# Mutating a nanobody against a Donghicola pyrophosphokinase

The starting design was a 118-residue nanobody directed at 2-amino-4-hydroxy-6-hydroxymethyldihydropteridine pyrophosphokinase, a folate-pathway enzyme, from Donghicola.

Target sequence: MKKYNQVIFSIGGNQEQEVSKNIELQLKVANLFSRSHVFPTAVSKFYLTPAFPAGIGADFVNCAISAMTPLDPSDVLQLCHQIEAEFGRKRIVRWGERVIDIDLISFNDRVLPDMVAYCNWRDLSLEEQRVKAPEHLILPHPRVQDRAFVLVPLLDIAPEWVHPVLKRSARELLNDLPPEEVDSVRAIEGSRVVNYPEPV

Starting nanobody: QVQLVESGGGLVQAGGSLRLSCVVSGSTFRYSDMGWYRQAPGKQRELVAAIVSVGTTDYVDSVKGRFTISKDNAKKTVYLQMNSLKPEDTADYFCNLRLSGLWRVEVWGQGTQVTVSS

Predicted starting complex, target first:
Amino acid sequence: MKKYNQVIFSIGGNQEQEVSKNIELQLKVANLFSRSHVFPTAVSKFYLTPAFPAGIGADFVNCAISAMTPLDPSDVLQLCHQIEAEFGRKRIVRWGERVIDIDLISFNDRVLPDMVAYCNWRDLSLEEQRVKAPEHLILPHPRVQDRAFVLVPLLDIAPEWVHPVLKRSARELLNDLPPEEVDSVRAIEGSRVVNYPEPV
Amino acid sequence: QVQLVESGGGLVQAGGSLRLSCVVSGSTFRYSDMGWYRQAPGKQRELVAAIVSVGTTDYVDSVKGRFTISKDNAKKTVYLQMNSLKPEDTADYFCNLRLSGLWRVEVWGQGTQVTVSS
Repeated sequence: MKKYNQVIFSIGGNQEQEVSKNIELQLKVANLFSRSHVFPTAVSKFYLTPAFPAGIGADFVNCAISAMTPLDPSDVLQLCHQIEAEFGRKRIVRWGERVIDIDLISFNDRVLPDMVAYCNWRDLSLEEQRVKAPEHLILPHPRVQDRAFVLVPLLDIAPEWVHPVLKRSARELLNDLPPEEVDSVRAIEGSRVVNYPEPV
Repeated sequence: QVQLVESGGGLVQAGGSLRLSCVVSGSTFRYSDMGWYRQAPGKQRELVAAIVSVGTTDYVDSVKGRFTISKDNAKKTVYLQMNSLKPEDTADYFCNLRLSGLWRVEVWGQGTQVTVSS
């Protein structure tokens, strides 16, 4: 029988297109995943978050996707980049705009490449975080605990997800964030969690 | 630390050509969005050309057909080929690298001066 890994993704987009079109594009990510052996189990509601600083560009649309996959972490990351590239082919870079960003949040309870490297990336100062980027996959994503626009949608699909290093649930991590940051992540009216059957 | 080093600027007569290079170190270059920006004296910095991770490009209207952005993943280098240069192209040219999503990295080079004489 096939062995499946549990993965979580964060999806975001910042475009001048209507919110409904951005939602459509993000749902296409789930479809493209399933064609490539990453089988979605849930898609969160969609959220609107303000551009930062205010007035710089269109607001972001964010969601989270949980999935099961037989792929290993590097193959999943490569797939994320391939899907991002697919959408980039049909759009033009503009000031402050992003079509679709796909971030791998977690892969089972793996800590990659190892605990020391993970902690070094997690513990970067704010100044360092602006100018340093890894050349290798770091999991769980070392910024997840700092981003309301990731944690808020994550609660829809995995509220009891436990961070494999911090040993805190998604809900506990969200509670640590400033209330004004959390409140700025607003559910888009009418959006609902979409659930999928587990793969056989 | 991500570092960007531009080169290739200089003085050129109108109608001439220059090729700018931006060598990148310390990043996941293949998956980064890259751009060339310029700033003329007394003006705001403006995007000139961009190339996203997949290779899709975009240009400001004033340079379309004259400028070409490209990248070489093996050399971690982004190029701006500037043809049919005009005096209004005179500016400091800056390379920019972005990693969006949760990383939110943005790095600028120091710039290279392009001067187009009439």

Nothing here was measured: the structures and the effects on binding are computed estimates, plausible but untested. Numbering is sequential along each chain, without an antibody scheme.

In the starting model, CDR3 residues Leu102 and Trp103 lay against the target around His141. CDR1 reached the target's His81, Arg98 and Glu135, while the framework touched its Trp95 and Val131. Each mutant was built on and compared with the best design so far, called the template, which changed only where stated. Mutated residues are the binder's, and the partners they contact are the target's.

## D58V, R98E and L102N

Binder Asp58 had touched Ile92, and binder Arg98 had grazed Gly96. Leu102 had rested against Asp103, His141, Phe149 and Val150. Predicted binding was much weaker, and the mutant could not be placed reliably. A polar asparagine probably suited the partly hydrophobic Leu102 site poorly, but the three effects could not be separated.

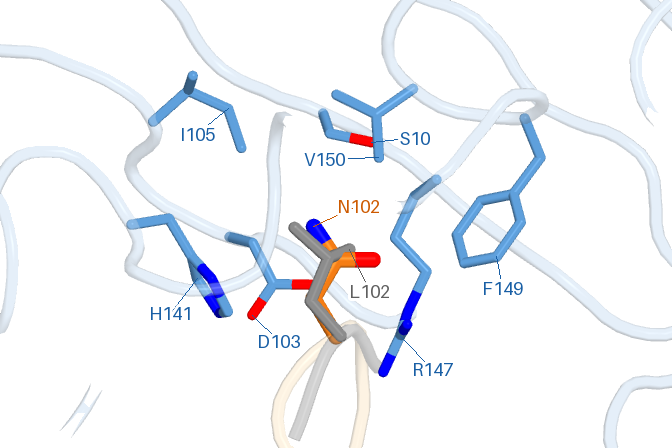
L102N near target His141, Phe149 and Val150, with the old side chain gray, the new one orange and target residues blue. The close-ups each come from a single predicted structure, whose polar contacts are dashed; some don't hold up in repeat predictions, and the text doesn't count them.

## G26I

Gly26, in CDR1, had only brushed Ala133 and Glu135. The mutant was predicted to bind more weakly. Its position on the target was uncertain, so no contacts explained the result, though the loop may need glycine's flexibility.

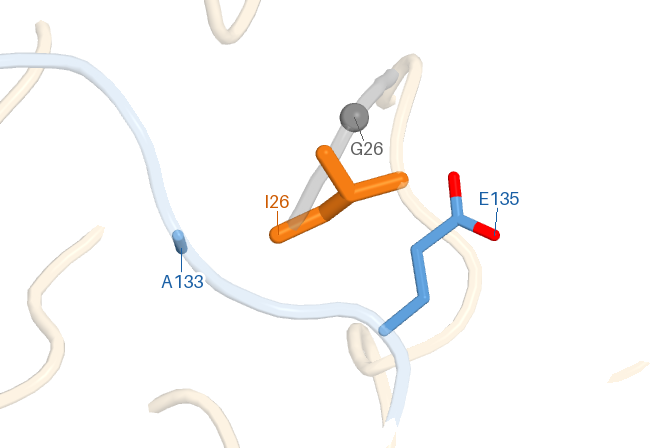
G26I near target Ala133 and Glu135.

## A50D

Ala50, in CDR2, had no lasting partner. With aspartate, predicted binding was much stronger, and this mutant became the template. Asp50 formed a salt bridge with Arg89 and touched Trp95. Pairing a carboxylate with this arginine apparently outweighed the contacts lost by binder Tyr31, Asp58 and Lys76.

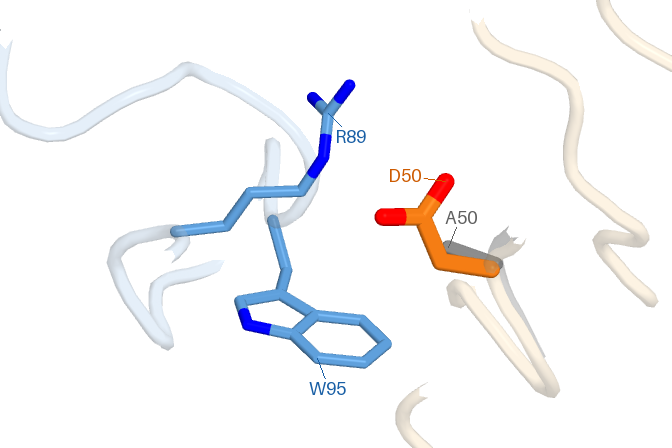
A50D with target Arg89 and Trp95, the old binder superimposed on the new pose.

## R30F

Arg30, in CDR1, had made no consistent contact. Predicted binding was essentially unchanged, and the template was kept. Phe30 found no steady partner either, although neighboring CDR1 contacts shifted.

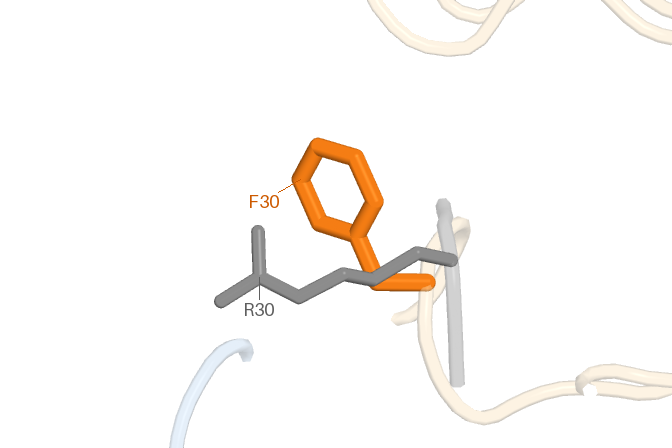
R30F, with no target residue close enough to be drawn.

## L102Q

Leu102 had nestled among Asp103, His141, Phe149 and Val150. The glutamine mutant was predicted to bind far more weakly and had no dependable pose. Like the earlier asparagine mutant, it suggested that the patch formed by Phe149 and Val150 prefers a hydrocarbon side chain to an amide.

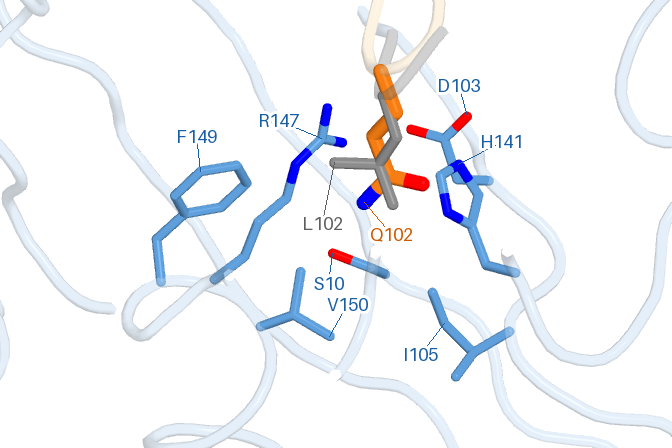
L102Q near target Asp103, His141, Phe149 and Val150.

## T28S, R30F and V52T

Thr28 had touched Glu135 and hydrogen-bonded to its backbone, Arg30 had been unengaged, and Val52 had leaned on Arg89. The triple mutant was predicted to bind more tightly and became the template.

Ser28 stayed against Glu135, and Thr52 grazed Ala85. Phe30 now lay on Leu77, Glu135, His136 and Leu137, while binder Tyr31 gained Pro134, Leu137 and a hydrogen bond to the Ile138 backbone. Since R30F alone had been neutral, seating the aromatic rings probably required one or both accompanying mutations.

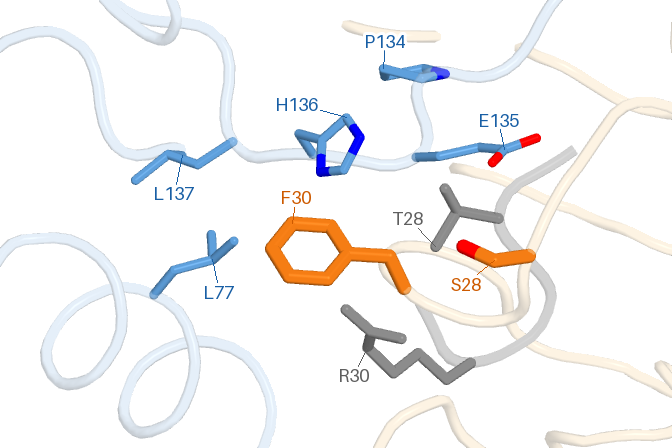
R30F and T28S beside target Leu77 and the Pro134 to Leu137 stretch.

## S28T

Ser28 had sat against Glu135. Restoring threonine made predicted binding weaker. Thr28 hydrogen-bonded to the Pro134 backbone, but binder Phe30 lost Leu77, Glu135 and His136. The smaller serine therefore seemed to help CDR1 settle with its phenylalanine engaged.

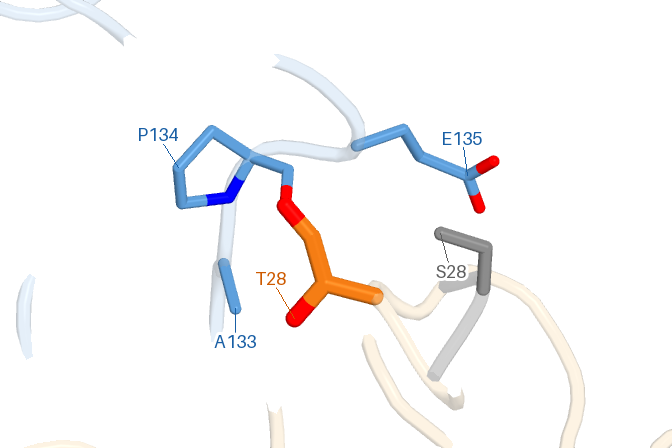
S28T beside target Ala133, Pro134 and Glu135.

## W103F

Trp103 had contacted Pro134, Ile138, His141 and Pro142, with a hydrogen bond to His141. The mutant was predicted to bind more weakly. Phe103 lost both Ile138 and the hydrogen bond, as might be expected of a smaller ring with no donor, and binder Phe30 also lost contacts.

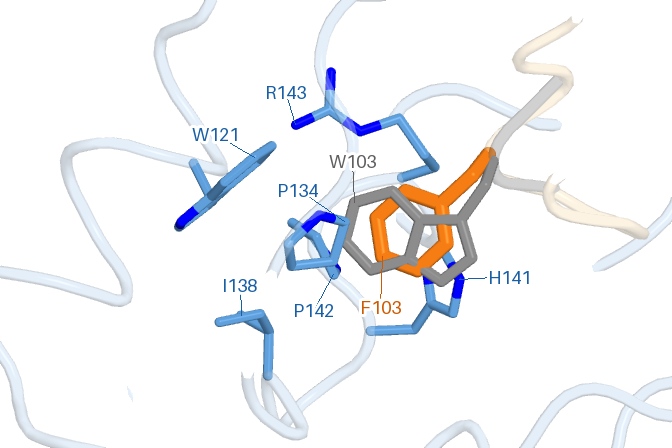
W103F among target Pro134, Ile138, His141 and Pro142.

## V107W

Val107, at the end of CDR3, had lightly touched Val131. Predicted binding was much weaker with tryptophan. The new ring spread over Val131, Lys132 and Ala133, but binder Val105 lost Val131. Its bulk may have displaced CDR3, so the added contact brought no benefit.

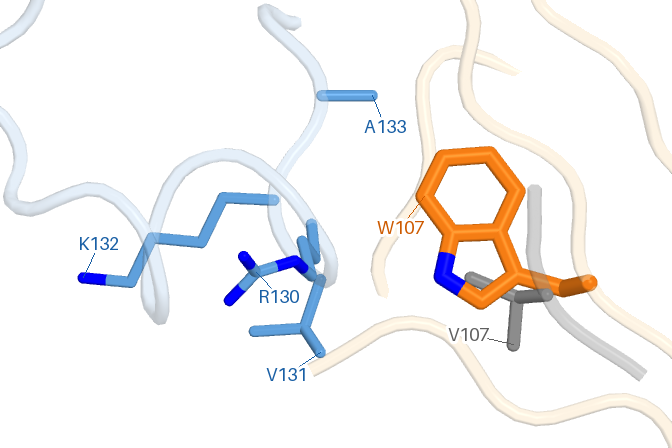
V107W beside target Arg130, Val131, Lys132 and Ala133.

## S27Y, T56V and S100Y

Ser27 had skimmed Ala133 and Glu135, Thr56 had touched Ala85, and Ser100 had hydrogen-bonded to the target's Arg98 and Asp101. This mutant was predicted to bind far more weakly. Tyr27 lay on Ala133 and Glu135, Val56 met Arg89, and Tyr100 touched Arg98 without either hydrogen bond. Those lost bonds and a loosened binder Phe30 were plausible causes, but no single mutation could be blamed.

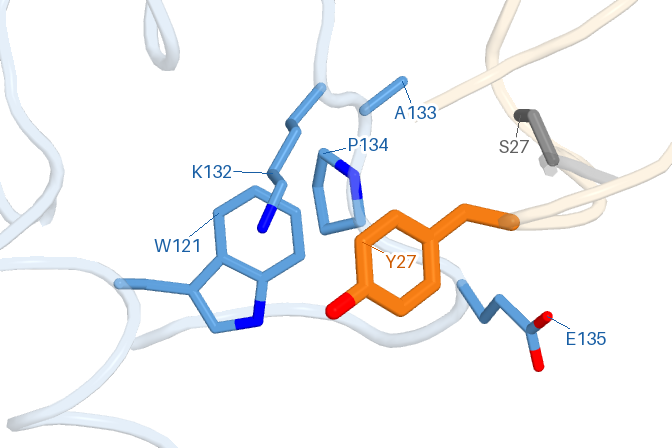
S27Y near target Lys132, Ala133, Pro134 and Glu135.

## F30I

Phe30 had covered Leu77, Glu135, His136 and Leu137. Isoleucine gave weaker predicted binding. It made no stable contact, and binder Tyr31 lost Pro134, Leu137 and Ile138. Hydrophobicity alone seemed insufficient, perhaps because the site needs the reach of a flat ring.

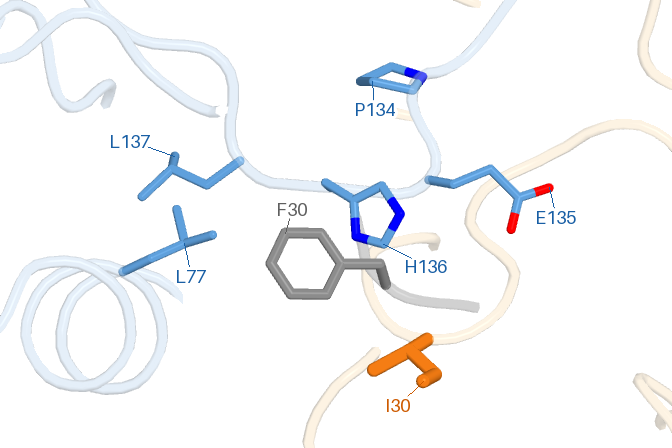
F30I near target Leu77, Glu135, His136 and Leu137.

## S28T, W103F and R104G

Ser28 had touched Glu135, Trp103 had occupied its site by His141, and Arg104 had rested on Phe149 near the like-charged Arg147. Predicted binding was much weaker. Thr28 spread onto Ala133 and Pro134, Phe103 again lacked the hydrogen bond, and Gly104 had no steady partner. The first two mutations had each been unfavorable alone, so the cost of R104G remained unknown.

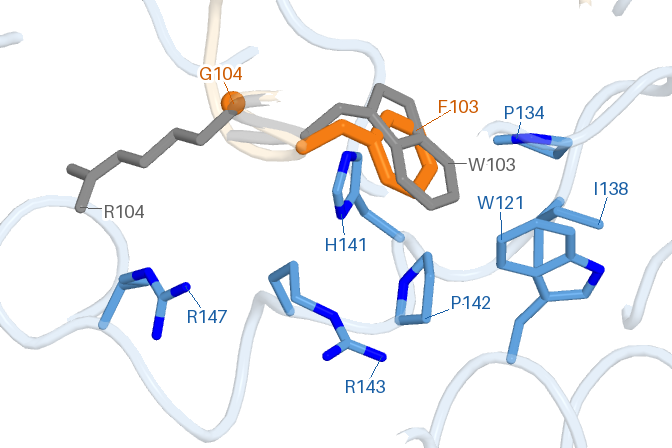
W103F and R104G near target Pro134, His141, Pro142 and Arg147.

## V54D

Val54, in CDR2, had lain against the helix bearing His81 and Gln82. The aspartate mutant was predicted to bind much more weakly. Asp54 kept only Gln82, and binder Phe30 lost most of its partners. A charge that must shed water without gaining a salt bridge was probably a poor substitute for valine.

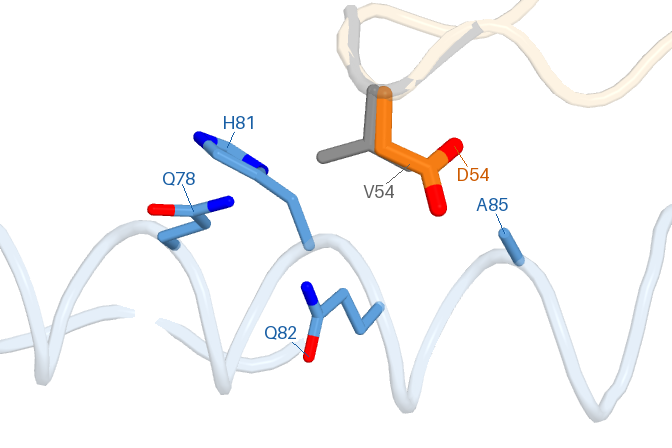
V54D beside target Gln78, His81, Gln82 and Ala85.

## D33R

Asp33, in CDR1, had formed salt bridges with the target's Arg89 and Arg98. Reversing its charge made predicted binding far weaker. Both bridges vanished, and Arg33 sat close to target Arg98, presumably replacing attraction with repulsion.

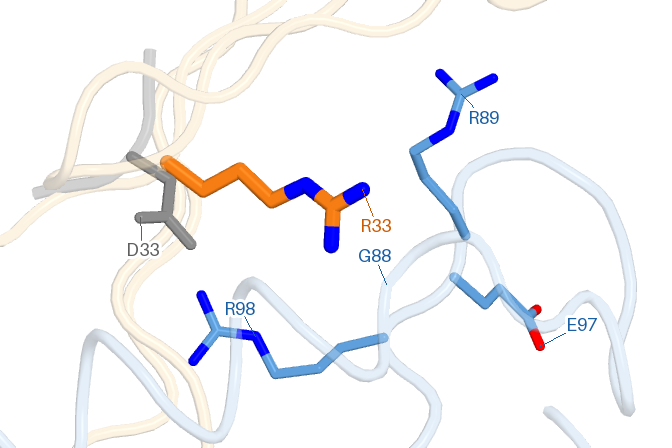
D33R near target Arg89, Glu97 and Arg98.

## S27H

Ser27 had been in marginal contact with Ala133 and Glu135. With histidine, the nanobody was predicted to bind more weakly. His27 rested on Glu135 and the rest of the interface held, leaving no clear explanation in the contacts.

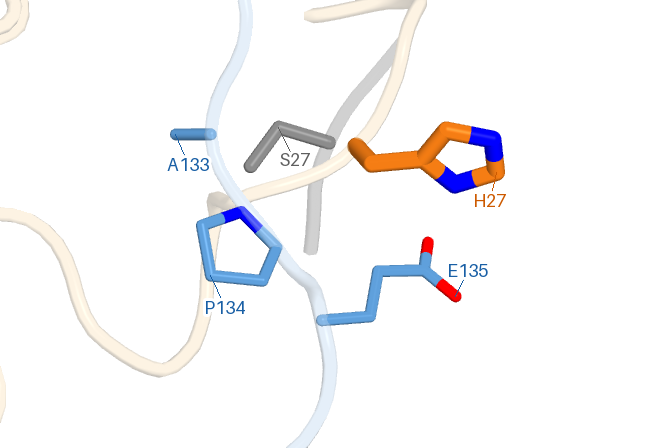
S27H beside target Ala133, Pro134 and Glu135.

## W103Y

Trp103 had reached Ile138 and hydrogen-bonded to His141. Predicted binding was weaker with tyrosine. Like phenylalanine, it kept contact with Pro134, His141 and Pro142 but lost Ile138 and the hydrogen bond. A hydroxyl apparently could not replace the size and geometry of the indole.

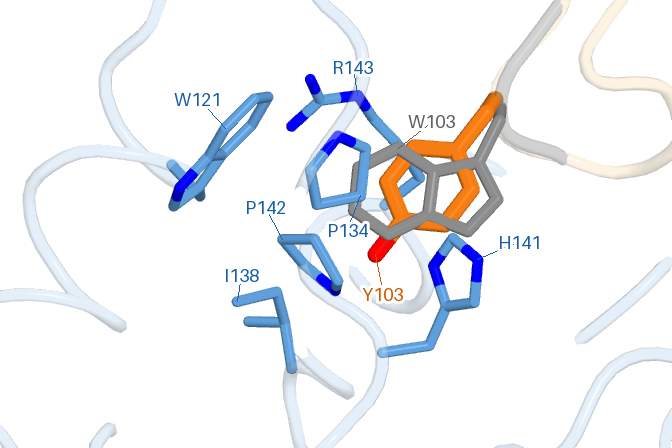
W103Y among target Pro134, Ile138, His141 and Pro142.

## G35L

Gly35, at the end of CDR1, had no regular partner. The leucine mutant was predicted to bind more tightly and became the template. Leu35 lay against Arg89, probably filling space beside the aliphatic part of that side chain. Binder Tyr37 also gained Trp95, and Ser27 hydrogen-bonded to the Ala133 backbone.

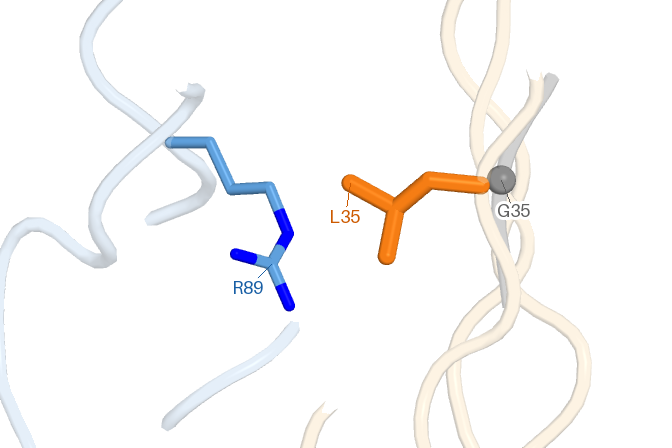
G35L beside target Arg89.

## The final design

The best design carried T28S, R30F, G35L, A50D and V52T. It was predicted to bind much more tightly than the starting nanobody, and its interface was modelled with confidence.

Final nanobody: QVQLVESGGGLVQAGGSLRLSCVVSGSSFFYSDMLWYRQAPGKQRELVADITSVGTTDYVDSVKGRFTISKDNAKKTVYLQMNSLKPEDTADYFCNLRLSGLWRVEVWGQGTQVTVSS

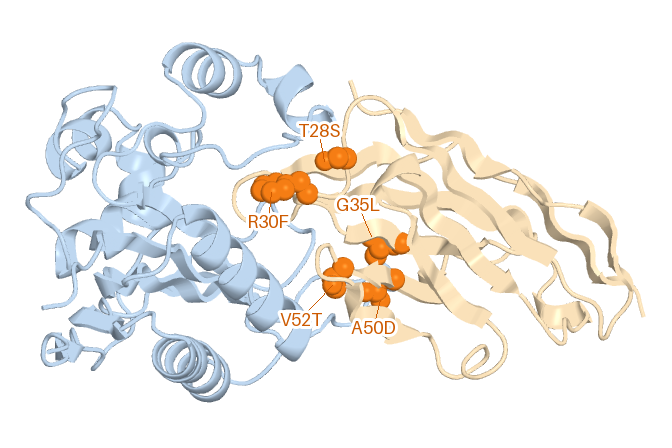
The final complex, with the target pale blue, the binder pale orange and side chains that differ from the start as orange spheres.

## What the predictions favor

The target's arginine-rich region favored acidic partners: binder Asp33 paired with Arg89 and Arg98, and Asp50 with Arg89 and Arg91. Leu35 added nonpolar contact alongside them. In CDR3, the models preferred leucine at 102, against target Phe149 and Val150, and tryptophan at 103, reaching Ile138 and hydrogen-bonding to His141. In CDR1, they favored phenylalanine at 30 against target Leu77 and Leu137, supported by a small serine at 28. Valine at 54 suited the helix at target His81 and Gln82.

The predictions argued against positive charge at binder position 33, aspartate at 54, an amide at 102 and smaller rings at 103. Added bulk was also disfavored at 26, 27 and 107, which already skirted the target's Val131 to Glu135 stretch. Phe30 lost contacts in many mutants with weaker predicted binding, even when the mutation lay in another loop, so a new contact is best judged together with those it displaces.